User: What surface does this antibody Fv cover on its target, a Streptomyces (S)-ureidoglycine aminohydrolase cupin domain-containing protein?

Target sequence: MGQVHFLVQKEGGLMGGLWRTDPQIGAEIPYNVTGSDTFHVLQGEAELETPDGQKIDLIAGGIYSFPDGFSATWRTRSPFVKFFVIA

Starting Fv: VH: QVQLVQSGAEVKKPGASVKVSCKASGYTFLFHPVHWVRQAPGQGLEWMGYINIFFNKAKYAQNFQDRVTMTRDTSISTAYMELSRLRSDDTAVYYCARTDFFPQNDYIQYWGQGTTVTVSS VL: DIVMSQSPSSLSASVGDRVTITCKSSQSRKPSKSYKLYMAWYQQKPGKSPKLLIYWGKRRESGVPDRFSGSGSGTDFTLTISSLQPEDFATYYCQQYSSRSTFGQGTKLEIK

Predicted starting complex, target first:
């Protein structure tokens, strides 16, 4: 979980905003994508671990995109901020 | 404050359909999926499905897949569940329910008051 | 769909007792370490809508007393009430939501 601030929202189109969390709130949370989720990491580090055990590092400066139906465990390693677009 | 207010009790005959409404207030309707859960008299909770309001896309429990339709009207912040080809064992209280937005969790934080549907000949 | 087997189906206990309610998933594949994140517990009193107690296997919802705790690993999950209060006599349900959601059959907790 964390705090969300929406910047763009359009029914039937896309939704975008800022999400912030930290290791106390977001230490281990479920990550499930409906539609698509594309985000730019503005601050901090996190990881995704798929059910198969594949790990994906999410680091500041990176841009990541995940398709409809993607499922993983999200683990926040530091104070974390991303700009996301869901479509 | 979050509220989910459902339509009133219904009495139906076998073979008919019922459409239950769920009006949301106190939050941004577009951002939170709506689930439907029913409870037959003296029985446990049975999940029927959900609708993602933003995408207008539903996912149904397997045993309801061919009889249930979930829709919404964002202009009046209202979700709908329609169950067709009713049988007497569809007699239950039907709840609408709202989950948390992000990271798209399906545990239920808020429940409507329930709508009693009675199916009898 | 996954079946959630909840036990016992009913339980009589006294105020002050410690009770444990168990829920087991029929998960047909080896569950991931994170499967616990898709488990929740609810309390329901007669004539009322259910109330969330525990989510992500062990996180308490706001306002839920700390005598309620959730735990589990693999496909086995428990709800523990460490010292029963009069207001805790109710029916309890587990839920998994890792895919399509399913509820356990319920455990009715009655006063002895």
């Amino acid at each position: 979980m964390g705090q969300v601030h929406f910047l763009v929202q359009k029914e039937g189109g896309l939704m975008g905003g800022l999400w912030r969390t930290d290791p106390q709130i977001g230490a281990e949370i479920p990550y499930n994508v409906t539609g698509s989720d594309t985000f730019h990491v503005l601050q901090g580090e996190a990881e995704l671990e798929t059910p198969d055990g594949q790990k994906i590092d999410l680091i500041a400066g990176g841009i990541y995109s995940f398709p409809d139906g993607f499922s993983a465990t999200w683990r926040t390693r530091s104070p974390f901020v991303k700009f996301f677009v869901i479509a | 404050q979050v509220q989910l207010v459902q339509s009133g009790a219904e009495v139906k005959k076998p073979g008919a359909s019922v459409k239950v409404s769920c009006k949301a207030s106190g939050y941004t309707f577009l951002f939170h999926p709506v689930h439907w859960v029913r409870q037959a008299p003296g029985q446990g909770l049975e999940w029927m499905g959900y609708i993602n309001i933003f995408f207008n896309k539903a996912k149904y429990a397997q045993n309801f897949q061919d009889r249930v339709t979930m829709t919404r009207d964002t202009s009046i912040s209202t979700a709908y569940m329609e169950l067709s080809r009713l049988r007497s064992d569809d007699t239950a209280v039907y709840y609408c329910a709202r989950t948390d937005f992000f990271p798209q969790n399906d545990y239920i934080q808020y429940w409507g008051q329930g709508t009693t549907v009675t199916v009898s000949s | 769909d996954i079946v959630m087997s909840q036990s016992p189906s009913s339980l009589s206990a006294s105020v002050g007792d410690r009770v444990t309610i168990t829920c087991k998933s029929s998960q047909s594949r080896k569950p991931s370490k994170s499967y616990k994140l898709y488990m929740a517990w609810y309390q329901q009193k007669p004539g009322k809508s259910p109330k969330l107690l525990i989510y992500w296997g062990k996180r308490r919802e706001s306002g839920v007393p700390d005598r309620f705790s959730g735990s589990g690993s693999g496909t086995d999950f428990t709800l523990t009430i460490s010292s029963l209060q009069p207001e805790d006599f109710a029916t309890y349900y587990c839920q998994q939501y890792s895919s399509r959601s399913t509820f356990g059959q319920g455990t009715k907790l009655e006063i002895k």

Reply: It covers a face built mostly of strands. Heavy-chain phenylalanines lie over a hydrophobic patch that includes target Phe6, Leu14, Met15 and Ile86, while the light chain rests around target Ile29 and Pro30. Heavy Arg72, in the framework, forms a salt bridge with target Glu11.

All structures and outcomes here are computed predictions rather than laboratory measurements. Numbering runs sequentially along each chain, not by an antibody scheme, and binder residues are marked heavy or light.

User: What happens with heavy Phe101→Leu as the first step?

Reply: This CDR-H3 ring lies against target Phe6, Met15 and Ile86. With leucine, predicted affinity falls sharply. No reliable binding pose emerges, so I can only infer that a smaller aliphatic side chain covers the patch too poorly.

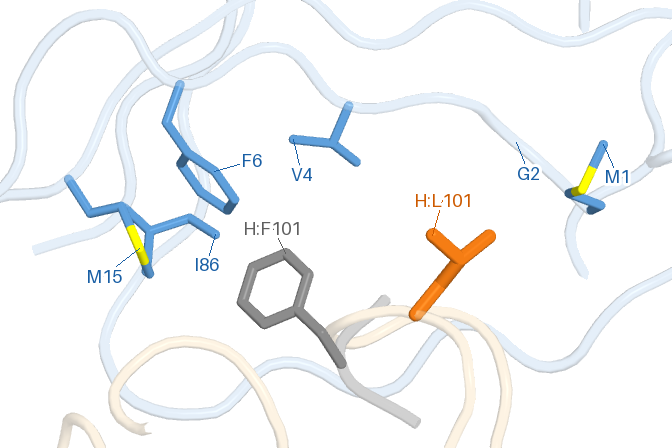
Heavy Phe101→Leu, with the old side chain gray, the new one orange and target residues, including Phe6, Met15 and Ile86, blue. Dashes in these pictures mark polar contacts in a single prediction; the description keeps to bonds found in a majority of the models.

User: And heavy Phe54→Leu?

Reply: Here the ring, in CDR-H2, touches target Lys10, Leu14 and Met15. Predicted affinity again falls steeply, and the complex is too uncertain to read contacts from. Leucine is still hydrophobic, which suggests that the ring's size or flat shape matters.

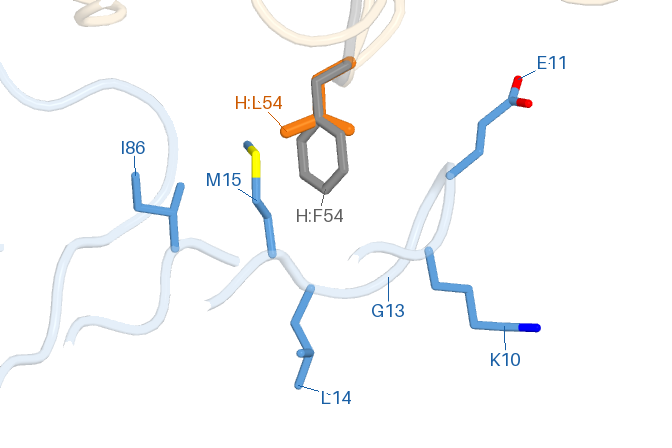
Heavy Phe54→Leu, laid onto the earlier pose, near target Lys10, Leu14 and Met15.

User: What about heavy Phe55→Ser?

Reply: This neighboring ring rests on target Thr34, Gly35, Ile86 and Ala87. The replacement brings a large fall in predicted affinity, so the starting Fv remains the working design. The variant has no dependable placement; a small polar serine probably leaves that surface uncovered.

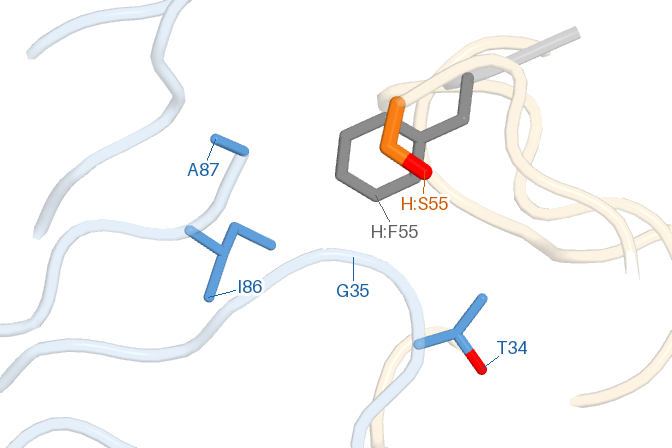
Heavy Phe55→Ser beside target Thr34, Gly35, Ile86 and Ala87.

User: How does heavy Gln104→His + light Ser99→Asn fare?

Reply: The CDR-H3 glutamine hydrogen-bonds to the backbone of target Thr34, and the CDR-L3 serine has no lasting contact. Predicted affinity rises, and both replacements enter the working design.

The pose shifts, with histidine settling against target Ile29, Tyr31 and Trp74 and hydrogen-bonding to the backbone of target Pro30. The asparagine stays unengaged. A ring that both packs and bonds is the likelier cause, though neither replacement is tested alone.

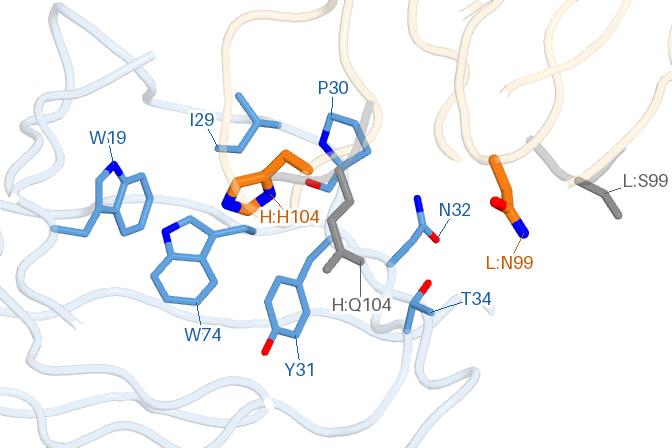
Heavy Gln104→His + light Ser99→Asn, with target Ile29, Pro30, Tyr31, Thr34 and Trp74.

User: What comes of heavy Phe55→Leu + light Tyr38→Val?

Reply: The phenylalanine still covers target Thr34, Gly35, Ile86 and Ala87, and the CDR-L1 tyrosine meets target Ile29 and Pro30. Predicted affinity falls. Leucine keeps only target Thr34 and Ala87, and valine only target Pro30. Lost packing at either site could be responsible.

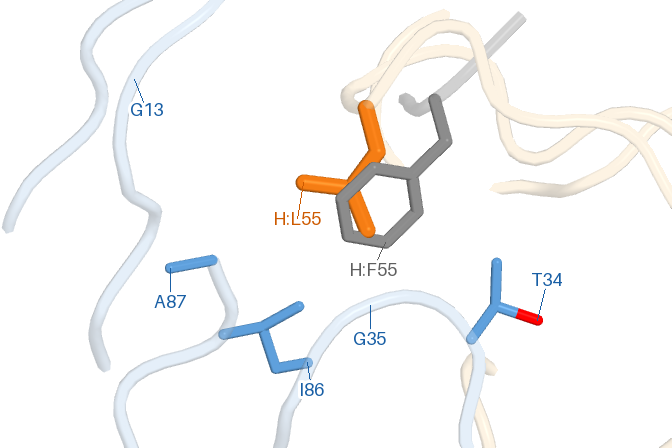
Heavy Phe55→Leu near target Gly13, Thr34, Gly35, Ile86 and Ala87.

User: And heavy Phe55→Leu alone?

Reply: The same ring leaves the same target patch, with light Tyr38 retained. Predicted affinity falls a long way, and no trustworthy pose remains. Leucine is thus unfavorable by itself, though the contacts do not explain why the paired step loses less.

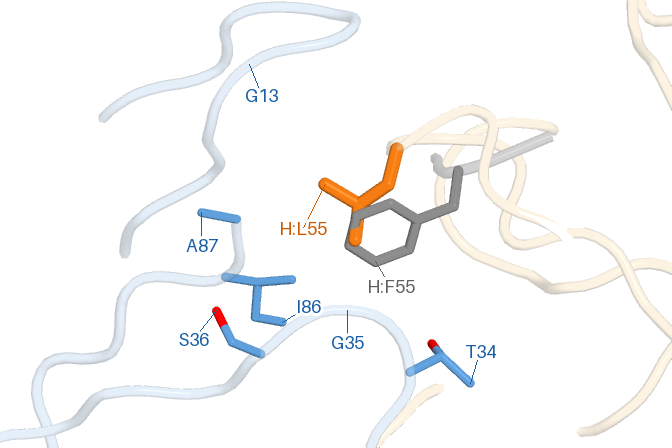
Heavy Phe55→Leu with target Thr34, Gly35, Ser36, Ile86 and Ala87.

User: What does heavy Phe31→Val do?

Reply: In the working design, this CDR-H1 ring contacts target Phe6 and Met15. Predicted affinity rises, so valine is carried forward. It keeps those partners, while heavy Leu30 gains target Gln9, heavy Phe54 gains target Lys10 and heavy Phe101 gains target Phe6. A compact side chain may let its neighbors settle closer.

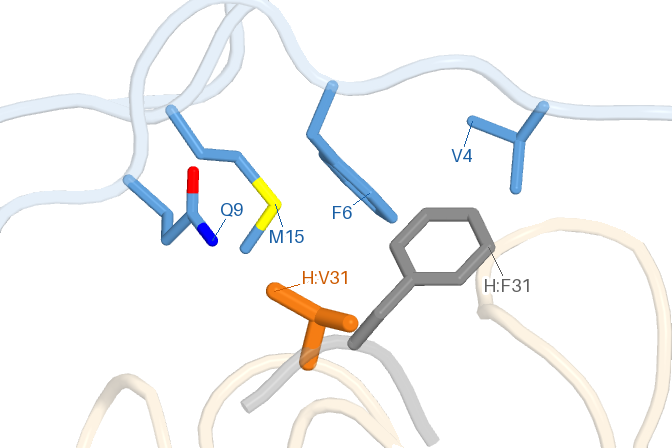
Heavy Phe31→Val beside target Val4, Phe6, Gln9 and Met15.

User: How about heavy Phe55→Tyr?

Reply: This adds a hydroxyl to the ring lying on target Thr34, Gly35, Ile86 and Ala87. The result is a fall in predicted affinity. Tyrosine holds only target Ala87, suggesting that the hydroxyl's bulk or polarity displaces the ring.

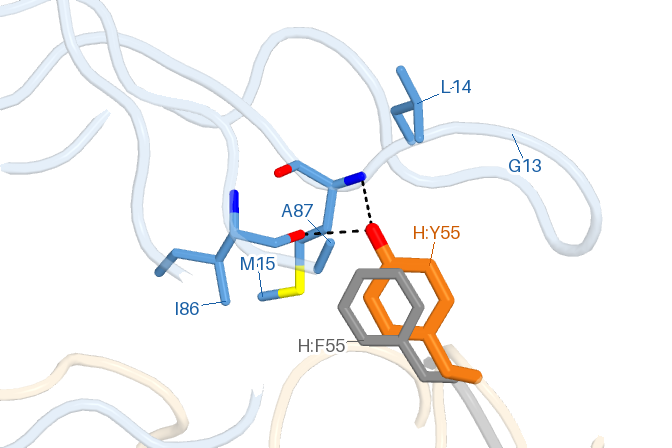
Heavy Phe55→Tyr, with the old binder laid onto the new pose, near target Met15, Ile86 and Ala87.

User: And heavy Val31→Trp?

Reply: The valine sits against target Phe6 and Met15. With tryptophan, predicted affinity falls sharply. Only target Met15 stays in touch with it, and heavy Leu30, heavy Phe54 and heavy Phe101 also lose contacts. The large indole probably props the loops away, which fits valine outperforming phenylalanine here.

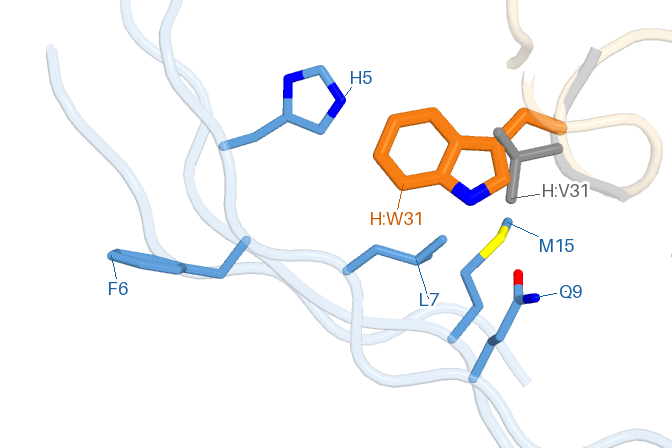
Heavy Val31→Trp near target Phe6, Gln9 and Met15.

User: What follows from heavy Phe55→Asn + heavy Pro103→Tyr?

Reply: The phenylalanine spans its patch around target Gly35 and Ile86. The CDR-H3 proline touches target Tyr31 and Asn32, sharing a backbone hydrogen bond with the latter. Predicted affinity falls.

In a shifted pose, asparagine only grazes target Gly12, Gly13 and Ala87. Tyrosine lies against target Trp19, Phe84 and Ile86 and hydrogen-bonds to target Asp37 and Lys82. Losing the phenylalanine may outweigh those gains, but the tyrosine's own effect is unresolved.

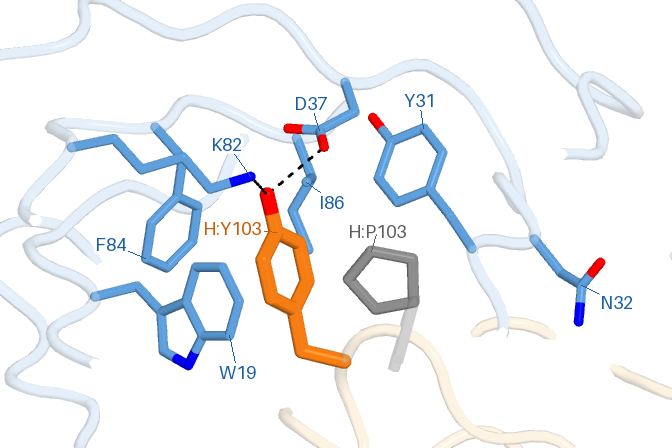
Heavy Pro103→Tyr among target Trp19, Tyr31, Asn32, Asp37 and Lys82.

User: What about heavy Phe101→Gly + light Arg59→Asn?

Reply: The ring now contacts target Val4, Phe6, Met15, Phe84 and Ile86, and the CDR-L2 arginine hydrogen-bonds to the backbone of target Gln24. For this pair, predicted affinity falls. Glycine merely brushes target Met1, and asparagine finds no stable partner. Heavy Phe102 picks up target Val4 and Phe6, apparently without making up the loss, to which either replacement could contribute.

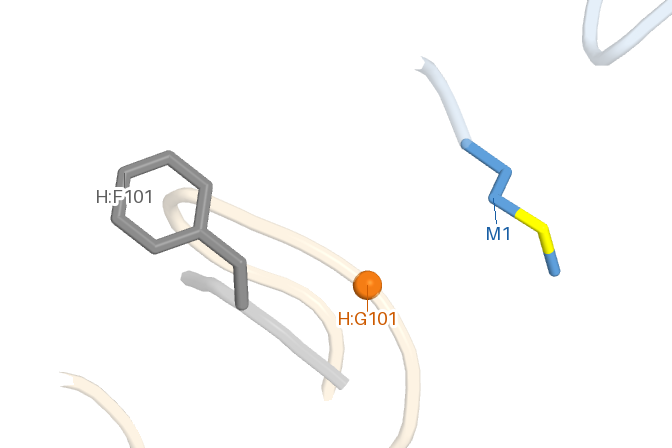
Heavy Phe101→Gly, with the old binder laid onto the new pose, near target Met1.

User: How does heavy His104→Tyr compare?

Reply: The histidine nestles among target Trp19, Ile29, Tyr31 and Trp74 and bonds to the backbone of target Pro30. Predicted affinity is essentially unchanged, and histidine stays. Tyrosine keeps that packing, adds target Met1 and hydrogen-bonds to target Lys82 instead, while heavy Phe101 loses target Met15 and Ile86. Gains and losses seem to cancel.

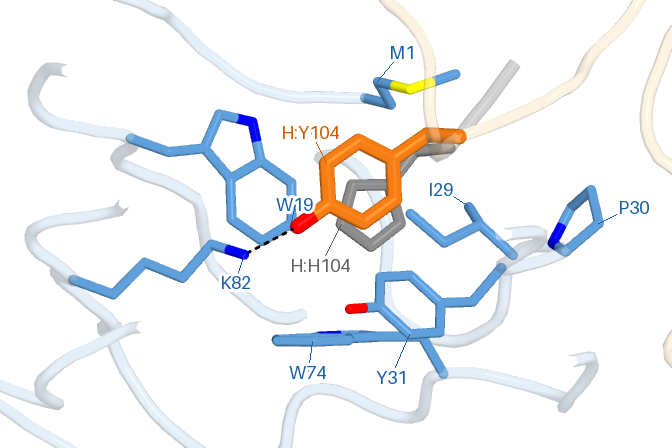
Heavy His104→Tyr among target Trp19, Ile29, Tyr31, Trp74 and Lys82.

User: And heavy Thr28→Met?

Reply: This CDR-H1 threonine touches target Gln9. Predicted affinity holds about level, so the working design keeps threonine. Methionine reaches target Phe6 as well, but the extra contact appears to bring little net benefit.

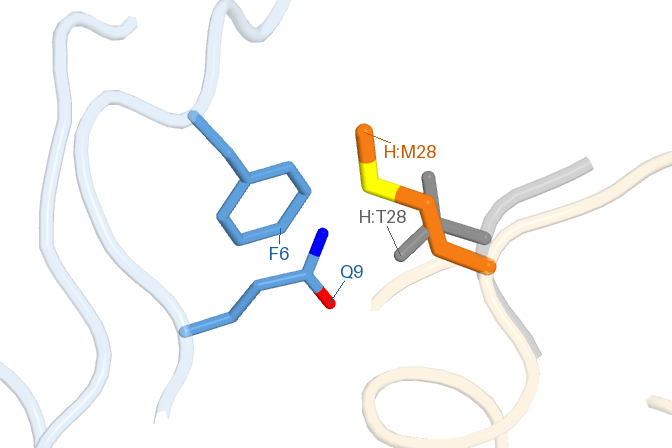
Heavy Thr28→Met beside target Phe6 and Gln9.

User: What does heavy Phe54→Leu do in the current working design?

Reply: The ring lies on target Lys10, Leu14 and Met15, as at the start. Predicted affinity falls. Leucine contacts target Gly13, Leu14 and Met15, while heavy Phe101 comes away from target Met15, Phe84 and Ile86. The CDR-H2 ring may therefore help seat CDR-H3 too.

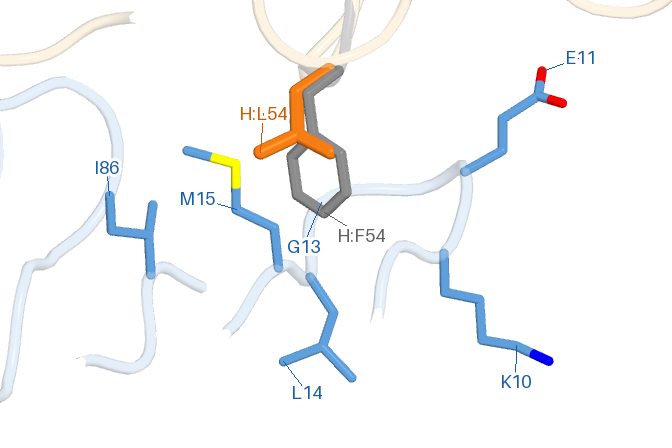
Heavy Phe54→Leu near target Lys10, Gly13, Leu14 and Met15.

User: And heavy Phe101→Gly by itself?

Reply: This removes the side chain covering target Val4, Phe6, Met15, Phe84 and Ile86. Predicted affinity falls even with light Arg59 intact. Glycine makes no persistent contact, and heavy Phe102 again takes up target Val4 and Phe6. That partial substitution might explain why glycine costs less than leucine does in the first step, although the backgrounds differ.

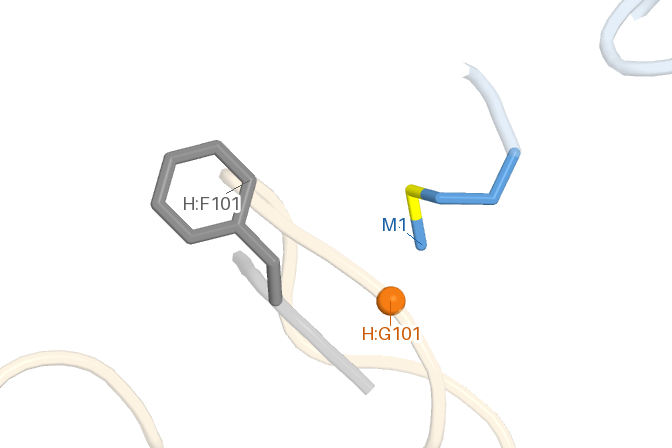
Heavy Phe101→Gly beside target Met1, with the old binder laid onto the new pose.

User: What happens with heavy Phe54→Leu + heavy Phe101→Leu?

Reply: Both rings touch target Met15, the first also reaching target Lys10 and Leu14, the second target Val4, Phe6, Phe84 and Ile86. Predicted affinity falls steeply. Heavy Leu54 meets target Gly13, Leu14 and Met15, while heavy Leu101 meets target Met1, Val4 and Phe6. The leucines seem unable to span the patch, consistent with each being unfavorable alone.

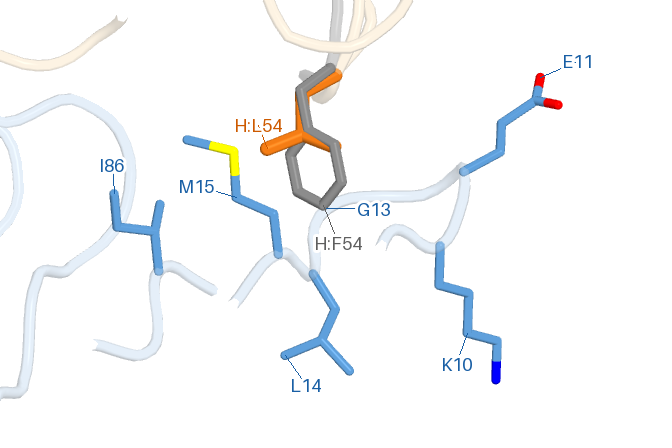
Heavy Phe54→Leu with target Gly13, Leu14, Met15 and Ile86.

User: How about light Tyr35→Phe?

Reply: This CDR-L1 tyrosine leans on target Pro51. Without its hydroxyl, predicted affinity rises, and the replacement joins the working design. Phenylalanine itself has no consistent target contact. Light Leu37 gains target Glu28, Ile29 and Pro30, while light Lys36 loses target Glu28 and light Tyr38 loses target Ile29. The benefit may come indirectly from the loop resettling, but the contacts leave that uncertain.

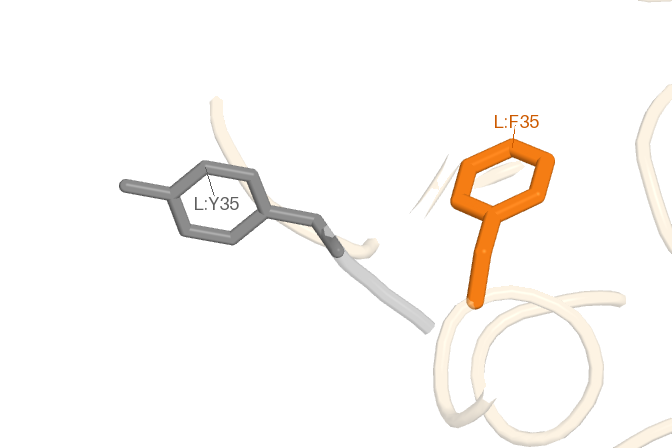
Light Tyr35→Phe, with the old binder laid onto the new pose and no target residue close enough to draw.

User: Which design is best overall?

Reply: It carries heavy Phe31→Val + heavy Gln104→His + light Tyr35→Phe + light Ser99→Asn. Its predicted affinity is far above that of the starting Fv, and its interface is modelled with confidence.

Final Fv: VH: QVQLVQSGAEVKKPGASVKVSCKASGYTFLVHPVHWVRQAPGQGLEWMGYINIFFNKAKYAQNFQDRVTMTRDTSISTAYMELSRLRSDDTAVYYCARTDFFPHNDYIQYWGQGTTVTVSS VL: DIVMSQSPSSLSASVGDRVTITCKSSQSRKPSKSFKLYMAWYQQKPGKSPKLLIYWGKRRESGVPDRFSGSGSGTDFTLTISSLQPEDFATYYCQQYSNRSTFGQGTKLEIK

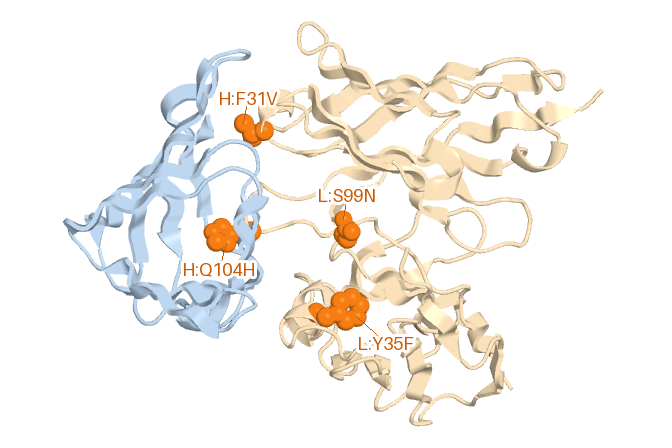
The whole final complex, with the target pale blue, the binder pale orange and side chains that differ from the start as orange spheres.

User: What does this target want from a binder?

Reply: The predictions favor broad, nonpolar rings over its hydrophobic strands: heavy Phe101 across target Val4, Phe6, Met15, Phe84 and Ile86, heavy Phe54 on target Leu14 and Met15, and heavy Phe55 on target Thr34, Gly35, Ile86 and Ala87. Beside these, they prefer a compact hydrophobic residue, heavy Val31.

Near target Trp19, Tyr31 and Trp74, they favor a ring that can hydrogen-bond, with heavy His104 and heavy Tyr104 about equal. Light Leu37, light Tyr38 and light Trp56 cover the area around target Pro30, and light Phe35 is preferred to tyrosine. Heavy Arg72's salt bridge to target Glu11 and heavy Pro103's backbone bond to target Asn32 add polar contacts, though no step isolates their worth.

The predictions argue against shrinking any of those three heavy-chain phenylalanines, adding a hydroxyl to heavy Phe55, or putting a bulky ring in place of heavy Val31.